Researcher: The target is an HPt domain-containing protein from Cytophagales: MYQLISPQTIIQYFGDDDKEMLQEMVQIILDTNLNDLKHLHPHYEEKDFSSIKKKCHKAKPSMSYVGAVETRKLLEKIESDLENSRPTYEVLLEHIHIIDKELKHFLDNL

The starting binder is an antibody Fv: VH: QVQLQESGPGLVKPSQTLSLTCSFSGFSLTTLLYIEGWIRQPSGKGLEWLAHILSNGYTRYNPSLKSRLTISKDTSKNQVSLKITSVTAADTAVYFCAHFDLTEPENDYWGQGTLVTVSS VL: DIQMTQSTSSLSASVGDRVTITCRASQSINDLLNWYQQKPGKAVKLLIYYASSLQSGVPSRFSGSGSGTDYTLTISSLQQEDFATYFCQQLAAKQVTFGQGTKLEIK

In silico complex, binder last:
Amino acid sequence: MYQLISPQTIIQYFGDDDKEMLQEMVQIILDTNLNDLKHLHPHYEEKDFSSIKKKCHKAKPSMSYVGAVETRKLLEKIESDLENSRPTYEVLLEHIHIIDKELKHFLDNL
Amino acid sequence: QVQLQESGPGLVKPSQTLSLTCSFSGFSLTTLLYIEGWIRQPSGKGLEWLAHILSNGYTRYNPSLKSRLTISKDTSKNQVSLKITSVTAADTAVYFCAHFDLTEPENDYWGQGTLVTVSS
Amino acid sequence: DIQMTQSTSSLSASVGDRVTITCRASQSINDLLNWYQQKPGKAVKLLIYYASSLQSGVPSRFSGSGSGTDYTLTISSLQQEDFATYFCQQLAAKQVTFGQGTKLEIK
């Protein structure tokens, strides 16, 4: 059972007729967008809000592709008030760790 | 500066194969998740997606036309080509190539289009 | 596949009018939707990406809204140069599909 992602949404976009293709495309999301979001603490410490905004912006479509609607809303909230977003980022980080596990489980059960 | 340039025959006779080529230039190496492909528009009608290639090389086709379509990419020339077999007057249209960035949708690029007329 | 429906094929309006154009998806598309403008003999122009984000260089009188299956393009005060055909596009499925277009004509 998946809490944050939607297998139906993933299959809608990527299809299920080529398991290797599906795995490759989802792996790109894991390796790029999710990985970026796991490592924003240094940017908060340096008050580098430009980098935080850029990485959140780039991750929003990927959250839509995997059906992580609630996580996408957190990204939007961070972008709307970057300087006060640290508490929202801590919630986002919890989501990202769950999504990482859920996507890996999804790929293992193809 | 990103540019997409369609190249095609202008006029094709019925039952022949229509061949189109799109040349891509000016792209930077930043996006790992994108599609490149072909869309057509008959005069006075809407846009119809034909086919595209994903960034990892997989192809997708409009199911209603799939038996007549072949899309391919020549990575050394940075060109995407489309062939349509057994053309009829219904294939007369402006043909566009496009590049859609799937994680940065503001990076949406279209060619200017090339008219192909199917006539005896 | 996901079908995109623009229920209005043609709209008549005057300069200064507020205009709304709607697009409905046959399934949820999670804001993976673009709006385009097309004039005769001109290139296709991206106006709105990701349902509500305004493309650089597009006038602020254009806006996008909606979620799930229902999306709207709004022109807050119509200008002479805005008479064109507008269509939506989804990028949420294997197949790319477009709305049929809404032609905006001078009244």
């Amino acid at each position: 059972m998946y809490q944050l992602i939607s297998p139906q949404t993933i299959i809608q976009y990527f299809g299920d007729d080529d398991k290797e293709m599906l795995q490759e495309m989802v792996q790109i999301i894991l390796d790029t967008n999710l990985n970026d979001l796991k490592h924003l603490h240094p940017h908060y410490e340096e008050k580098d809000f430009s980098s935080i905004k850029k990485k959140c912006h780039k991750a929003k479509p990927s959250m839509s592709y995997v059906g992580a609607v609630e996580t996408r809303k957190l990204l939007e909230k961070i972008e709307s008030d970057l300087e006060n977003s640290r508490p929202t980022y801590e919630v986002l980080l919890e989501h990202i760790h769950i999504i990482d596990k859920e996507l890996k489980h999804f790929l293992d059960n193809l | 500066q990103v540019q997409l340039q369609e190249s095609g025959p202008g006029l094709v006779k019925p039952s022949q194969t229509l061949s189109l080529t799109c040349s891509f230039s000016g792209f930077s190496l930043t996006t790992l998740l994108y599609i490149e492909g072909w869309i057509r528009q008959p005069s006075g009608k809407g846009l119809e997606w034909l086919a595209h290639i994903l960034s990892n090389g997989y192809t997708r086709y409009n199911p209603s036309l799939k038996s007549r379509l072949t899309i391919s990419k020549d990575t050394s020339k940075n060109q995407v080509s489309l062939k349509i077999t057994s053309v009829t007057a219904a294939d007369t249209a402006v043909y566009f190539c496009a590049h859609f960035d799937l994680t940065e949708p503001e990076n949406d690029y279209w060619g200017q289009g090339t008219l192909v007329t199917v006539s005896s | 596949d996901i079908q995109m429906t623009q229920s209005t094929s043609s709209l008549s309006a005057s300069v200064g009018d507020r205009v709304t154009i709607t697009c409905r998806a046959s399934q949820s598309i999670n804001d993976l939707l673009n709006w385009y403008q097309q004039k005769p003999g001109k290139a296709v122009k991206l106006l709105i990406y990701y349902a509500s984000s305004l493309q650089s260089g597009v006038p602020s009188r254009f806006s996008g809204s909606g979620s799930g299956t229902d999306y709207t393009l709004t022109i807050s005060s119509l200008q002479q140069e805005d008479f064109a055909t507008y269509f939506c596009q989804q990028l949420a499925a294997k197949q790319v599909t477009f709305g049929q277009g809404t032609k905006l004509e001078i009244k």

Where do they meet?

Modeller: On a mostly helical surface. Every structure and binding effect here is inferred by computation, not measured. Binder residues carry HC or LC for heavy or light chain, unprefixed residues are the target's, and numbering is sequential along each chain. The HC covers Met21, Met25 and Ile28 and reaches His57 and Lys58. The LC meets Gln12, Ser64 and Arg72, and both chains contact Tyr13, Pro61 and Tyr65. Each step is compared with the reference, the best design so far.

Researcher: What does HC p.Leu102Asn do? This CDR-H3 leucine lies against Tyr13 and Tyr65, with a backbone hydrogen bond to Tyr65.

Modeller: It brings a large predicted loss. The asparagine keeps the Tyr65 contacts and hydrogen-bonds to Tyr13, but a small polar amide probably replaces leucine poorly between aromatic rings.

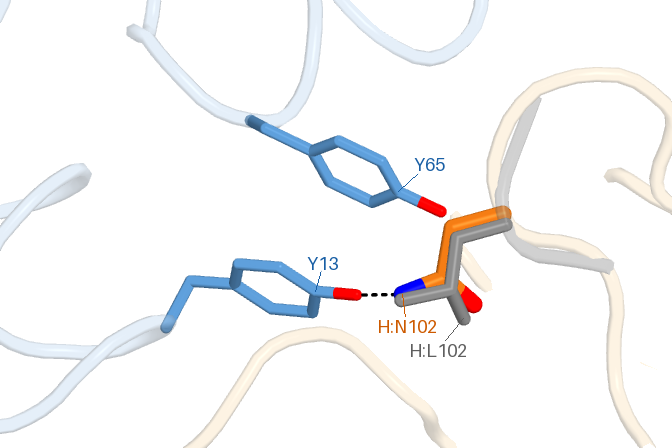
HC p.Leu102Asn beside Tyr13 and Tyr65, with the old side chain gray, the new one orange and target residues blue. Throughout, dashed lines are the polar contacts of just the one model drawn; the text goes by what most predictions agree on, which may be fewer bonds.

Researcher: And HC p.Leu33Ile + p.Leu54Pro? These leucines, in CDR-H1 and CDR-H2, both touch Met25.

Modeller: The pair ranks lower. HC Ile33 adds Ile28, HC Pro54 moves to Met21, and the pose shifts, taking HC Arg60 and HC Leu102 off Tyr13. Branching near the backbone or proline's rigidity could be responsible, but the swaps cannot be separated.

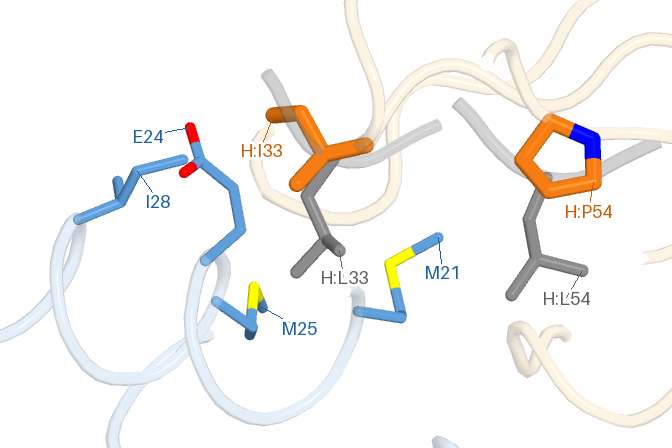
HC p.Leu33Ile + p.Leu54Pro near Met21, Glu24, Met25 and Ile28, with the old binder laid onto the new pose.

Researcher: What about LC p.Asn30Ala + p.Tyr50Leu? The CDR-L1 asparagine hydrogen-bonds to Ser64 and Arg72. The CDR-L2 tyrosine covers Lys60, Pro61 and Arg72, bonding to Ser64 and the Lys60 backbone.

Modeller: The rank is about the same. LC Ala30 still meets Ser64, backbone bond included, and LC Leu50 still covers Lys60 and Pro61. The lost hydrogen bonds may be worth little more than bonds to water.

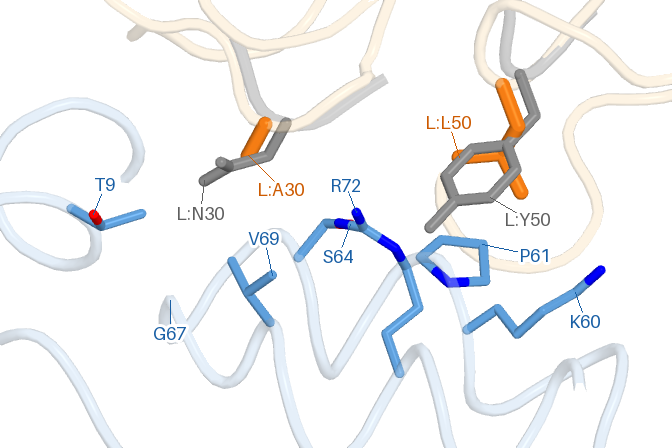
LC p.Asn30Ala + p.Tyr50Leu among Lys60, Pro61, Ser64 and Arg72.

Researcher: Suppose the leucine against Tyr13 and Tyr65 becomes aromatic, with HC p.Leu102Tyr?

Modeller: That is a predicted loss. The tyrosine keeps those contacts, but HC Arg60 loses its bond to Tyr13, HC Glu106 its bond to His57, and LC Leu32 its contact with Pro61. Accommodating the hydroxyl-bearing ring may disturb the surrounding interface.

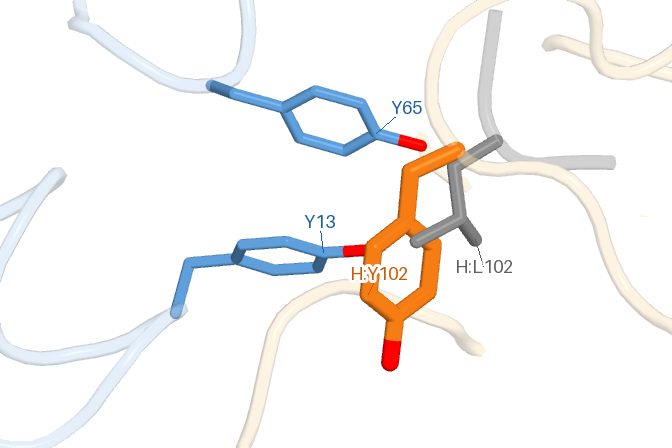
HC p.Leu102Tyr with Tyr13 and Tyr65.

Researcher: And HC p.Leu102Lys, at the same pair of tyrosines?

Modeller: It ranks far lower. No reliable binding arrangement emerges, so there are no contacts to interpret. Burying a charge there is plausibly costly.

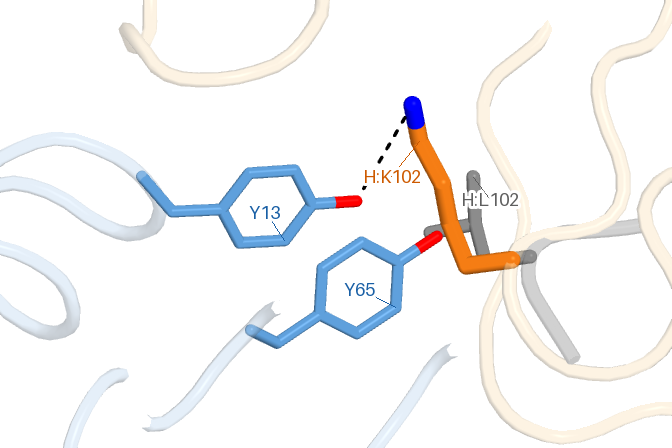
HC p.Leu102Lys with Tyr13 and Tyr65.

Researcher: How does HC p.Pro105Leu + LC p.Ala93Lys fare? The CDR-H3 proline rests on Pro61, while the CDR-L3 alanine only grazes Gln12 and Tyr13.

Modeller: The predicted loss is large, and the binder's placement becomes uncertain. Removing proline might loosen its loop, or lysine might not fit, but neither swap can be singled out.

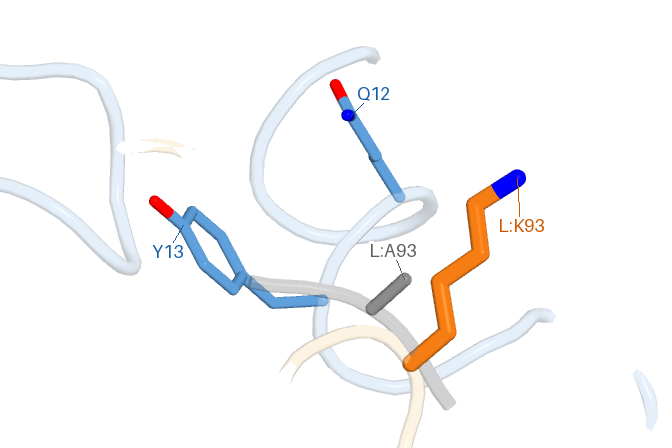
LC p.Ala93Lys near Gln12 and Tyr13.

Researcher: Then LC p.Tyr50Trp + p.Ala93Thr? That changes the same alanine and the tyrosine that meets Lys60, Pro61, Ser64 and Arg72.

Modeller: This step ranks lower. LC Thr93 bonds to the Tyr13 backbone and touches Phe14. LC Trp50 covers His57, Lys60 and Pro61 but gives up Arg72 and both hydrogen bonds, while HC Pro105 leaves Pro61. The bigger ring may crowd its neighbours, though the threonine could also contribute.

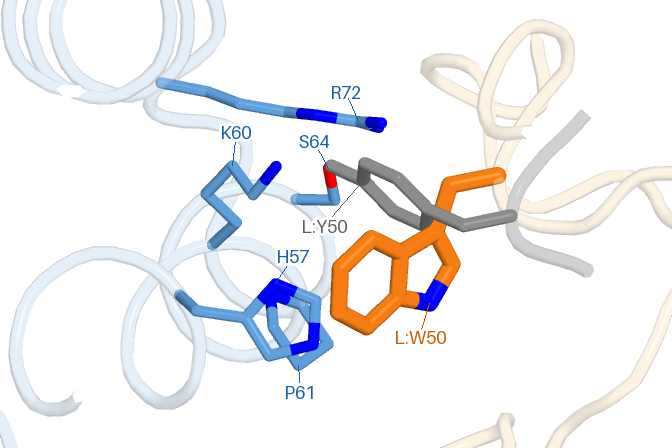
LC p.Tyr50Trp among His57, Lys60, Pro61, Ser64 and Arg72.

Researcher: What of LC p.Leu32Ile? This CDR-L1 leucine sits against Pro61, Ser64 and Tyr65.

Modeller: It gives a predicted gain and becomes the reference. The isoleucine meets Tyr13, Ser64 and Tyr65. Elsewhere, HC Arg60 trades its Tyr13 bond for a salt bridge with Asp17, HC Leu102 leaves Tyr13, and HC Glu104 loses its salt bridge with Lys58. Since size and hydrophobicity hardly change, the benefit probably comes from shape.

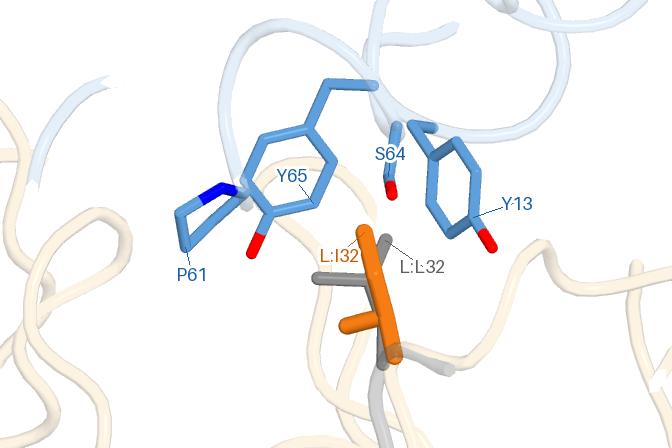
LC p.Leu32Ile among Tyr13, Pro61, Ser64 and Tyr65.

Researcher: On that reference, HC Leu102 touches Tyr65 and bonds to it through the backbone. What does HC p.Leu102Phe do?

Modeller: It ranks about level, so leucine stays. The ring contacts Met25 and Tyr65, without the backbone bond. The position seems to tolerate bulk that is wholly nonpolar, although the tyrosine swap has a different reference.

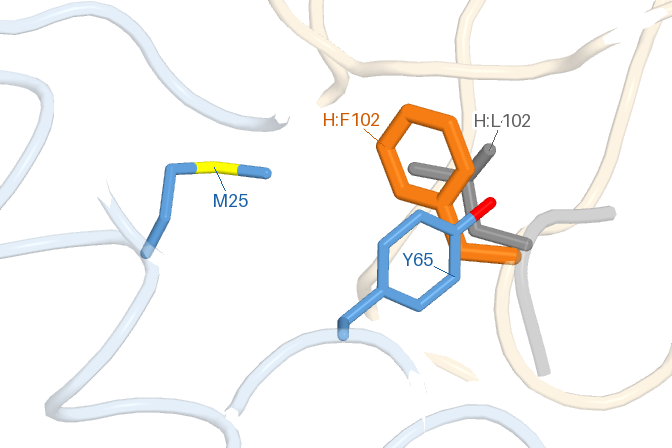
HC p.Leu102Phe with Met25 and Tyr65.

Researcher: And HC p.Leu33Met + LC p.Ile29Leu? The leucine now touches Met25, Ile28 and Ile29, and the CDR-L1 isoleucine bonds through its backbone to Tyr13.

Modeller: Together they rank higher, and both are carried forward. HC Met33 keeps those contacts and adds Phe14, while LC Leu29 keeps the backbone bond. Flexible methionine may fill the hydrophobic patch better, but neither swap is assessed alone.

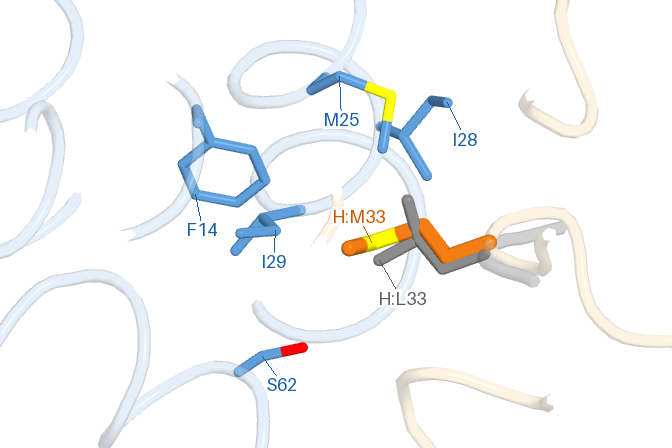
HC p.Leu33Met among Phe14, Met25, Ile28 and Ile29.

Researcher: What happens with HC p.Thr103Glu? This CDR-H3 threonine only brushes Asn33, His57, Lys58, Pro61 and Ser62.

Modeller: A predicted gain makes this the new reference. The glutamate hydrogen-bonds to Asn33 and Ser62 and lies along Lys58, which HC Thr31 now touches and HC Glu104 leaves. Its length probably reaches polar partners that threonine cannot. The nearby positive charge may help, though no salt bridge appears.

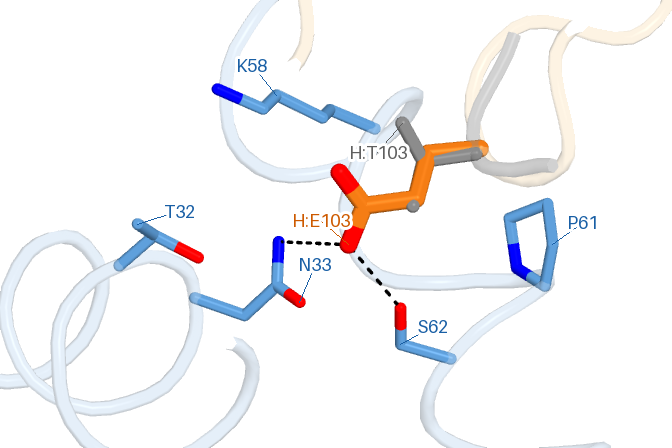
HC p.Thr103Glu among Asn33, Lys58, Pro61 and Ser62.

Researcher: How about LC p.Asn30Leu? The asparagine rests on Ser64 and hydrogen-bonds with it.

Modeller: There is no clear change, and the reference stands. Leucine loses the bond to the Ser64 backbone but touches Val69, while its own backbone bonds to Ser64 and Arg72. As with alanine, the main chain seems to matter more than the side chain.

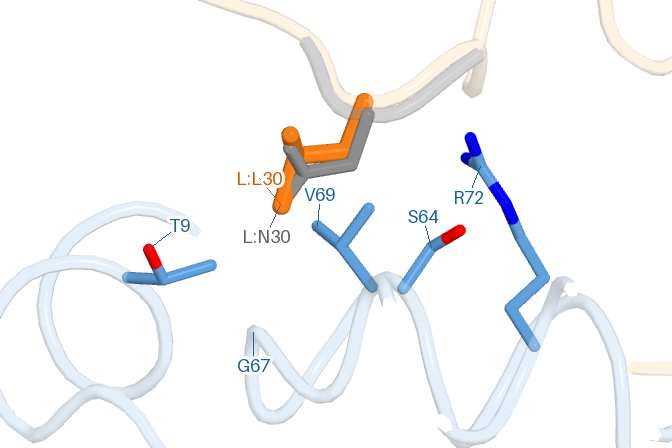
LC p.Asn30Leu near Ser64, Val69 and Arg72.

Researcher: What does HC p.Leu102Lys do on this reference, where the leucine touches just Tyr65?

Modeller: It produces a large predicted loss. The lysine contacts and hydrogen-bonds with both Tyr13 and Tyr65, but HC Met33 loses Phe14 and HC Glu103 loses Ser62. The added contacts probably cannot repay the cost of stripping water from a charged group.

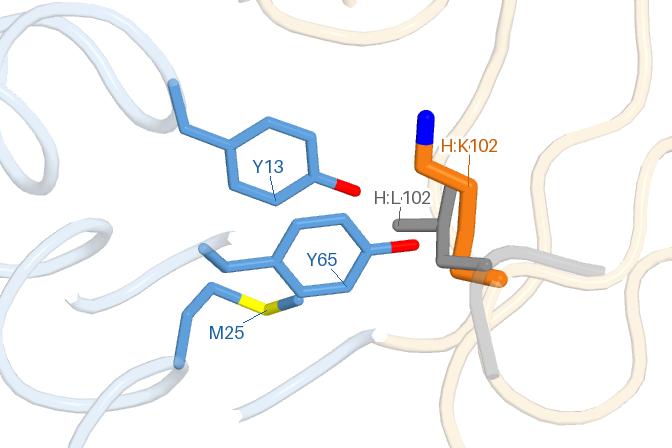
HC p.Leu102Lys among Tyr13, Met25 and Tyr65.

Researcher: And HC p.Leu32Lys? This CDR-H1 leucine now only skims Ile28 and Thr32.

Modeller: The rank hardly moves, and the swap is not kept. Lysine is just as loosely engaged with both, so its charge can presumably stay in water.

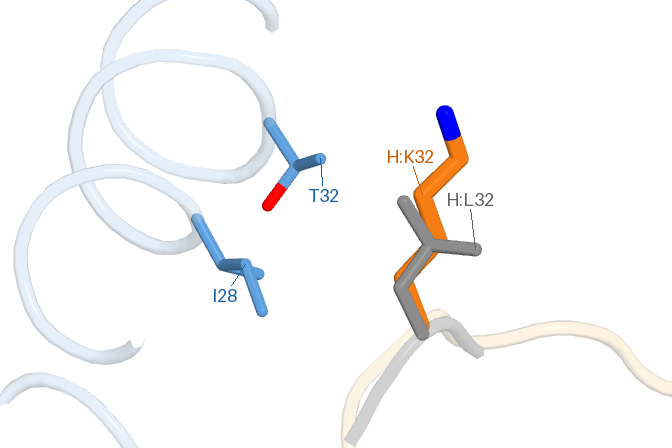
HC p.Leu32Lys near Ile28 and Thr32.

Researcher: What about LC p.Lys94Ser? This CDR-L3 lysine touches Phe14 and Gly15 and shares a backbone-to-backbone bond with Tyr13.

Modeller: It is roughly neutral, so lysine remains. Serine keeps that bond and the Phe14 contact, loses Gly15, and adds a side-chain bond to the Tyr13 backbone. The main-chain pairing is probably what counts.

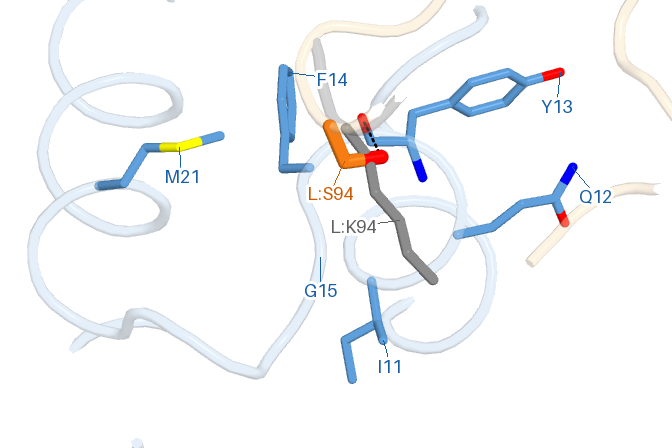
LC p.Lys94Ser beside Tyr13, Phe14 and Gly15.

Researcher: And HC p.Arg60Gln? The CDR-H2 arginine forms a salt bridge with Asp17 and leans on Met21.

Modeller: It ranks alongside the reference, which is retained. Glutamine keeps Met21 and loses the salt bridge, suggesting that this charge pair adds little, perhaps because water competes for it.

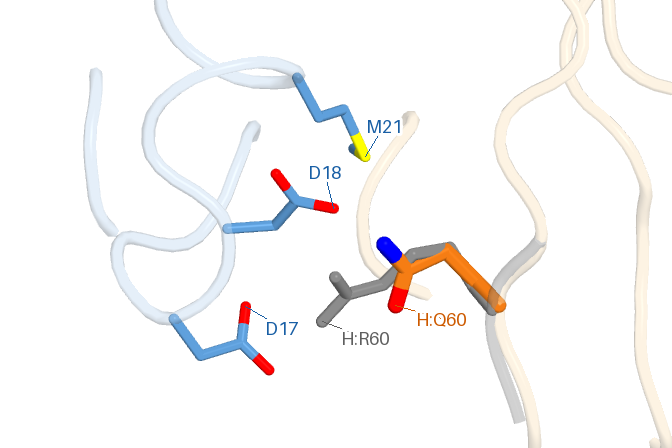
HC p.Arg60Gln near Asp17, Asp18 and Met21.

Researcher: How does LC p.Tyr49Leu fare? This framework tyrosine has only glancing contact with His57.

Modeller: It ranks lower. Leucine makes no lasting target contact, and elsewhere HC Arg60 leaves Met21, LC Gln27 leaves Gln12, and LC Asn30 loses its backbone bond to Ser64. The local contacts do not explain the result, though the ring may support neighbouring loops.

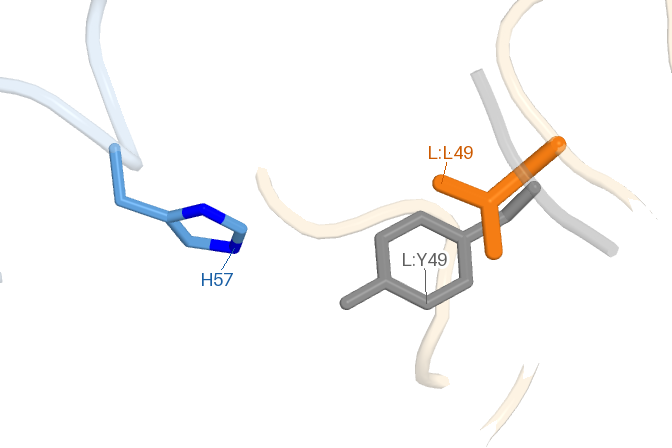
LC p.Tyr49Leu near His57.

Researcher: Which design ranks highest overall?

Modeller: The one carrying HC p.Leu33Met + p.Thr103Glu and LC p.Ile29Leu + p.Leu32Ile. It shows a large predicted gain over the start, with a confidently modelled interface: VH: QVQLQESGPGLVKPSQTLSLTCSFSGFSLTTLMYIEGWIRQPSGKGLEWLAHILSNGYTRYNPSLKSRLTISKDTSKNQVSLKITSVTAADTAVYFCAHFDLEEPENDYWGQGTLVTVSS VL: DIQMTQSTSSLSASVGDRVTITCRASQSLNDILNWYQQKPGKAVKLLIYYASSLQSGVPSRFSGSGSGTDYTLTISSLQQEDFATYFCQQLAAKQVTFGQGTKLEIK

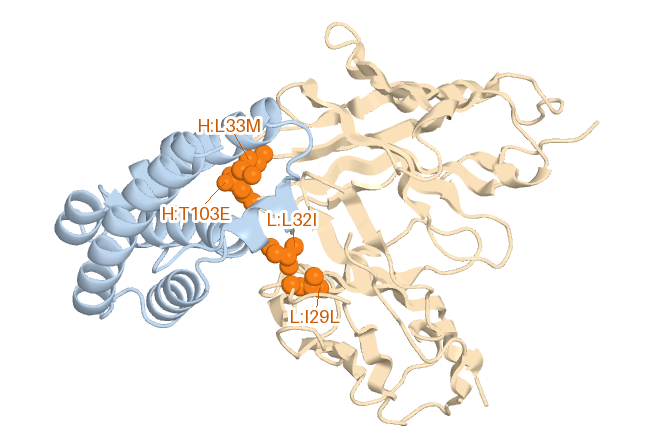
The whole final complex, with the target pale blue, the binder pale orange and side chains that differ from the start as orange spheres.

Researcher: So what does this target want from a binder?

Modeller: The predictions favor nonpolar side chains around Tyr13 and Tyr65: isoleucine at LC 32, and leucine or phenylalanine at HC 102. They favor glutamate at HC 103, long enough to bond to Asn33 and Ser62. Methionine at HC 33, against Phe14, Met25, Ile28 and Ile29, is favored together with leucine at LC 29, and tyrosine is preferred to leucine at LC 49.

There is more freedom at LC 30 and LC 94, where backbone bonds persist, and at HC 32 and HC 60. The predictions argue most strongly against asparagine or lysine at HC 102, and also against tyrosine there. They discourage three pairs without separating their members: HC p.Leu33Ile + p.Leu54Pro, LC p.Tyr50Trp + p.Ala93Thr, and especially HC p.Pro105Leu + LC p.Ala93Lys. An added hydrogen bond appears useful where it reaches a polar patch, but not where it replaces a nonpolar side chain against the target's tyrosines.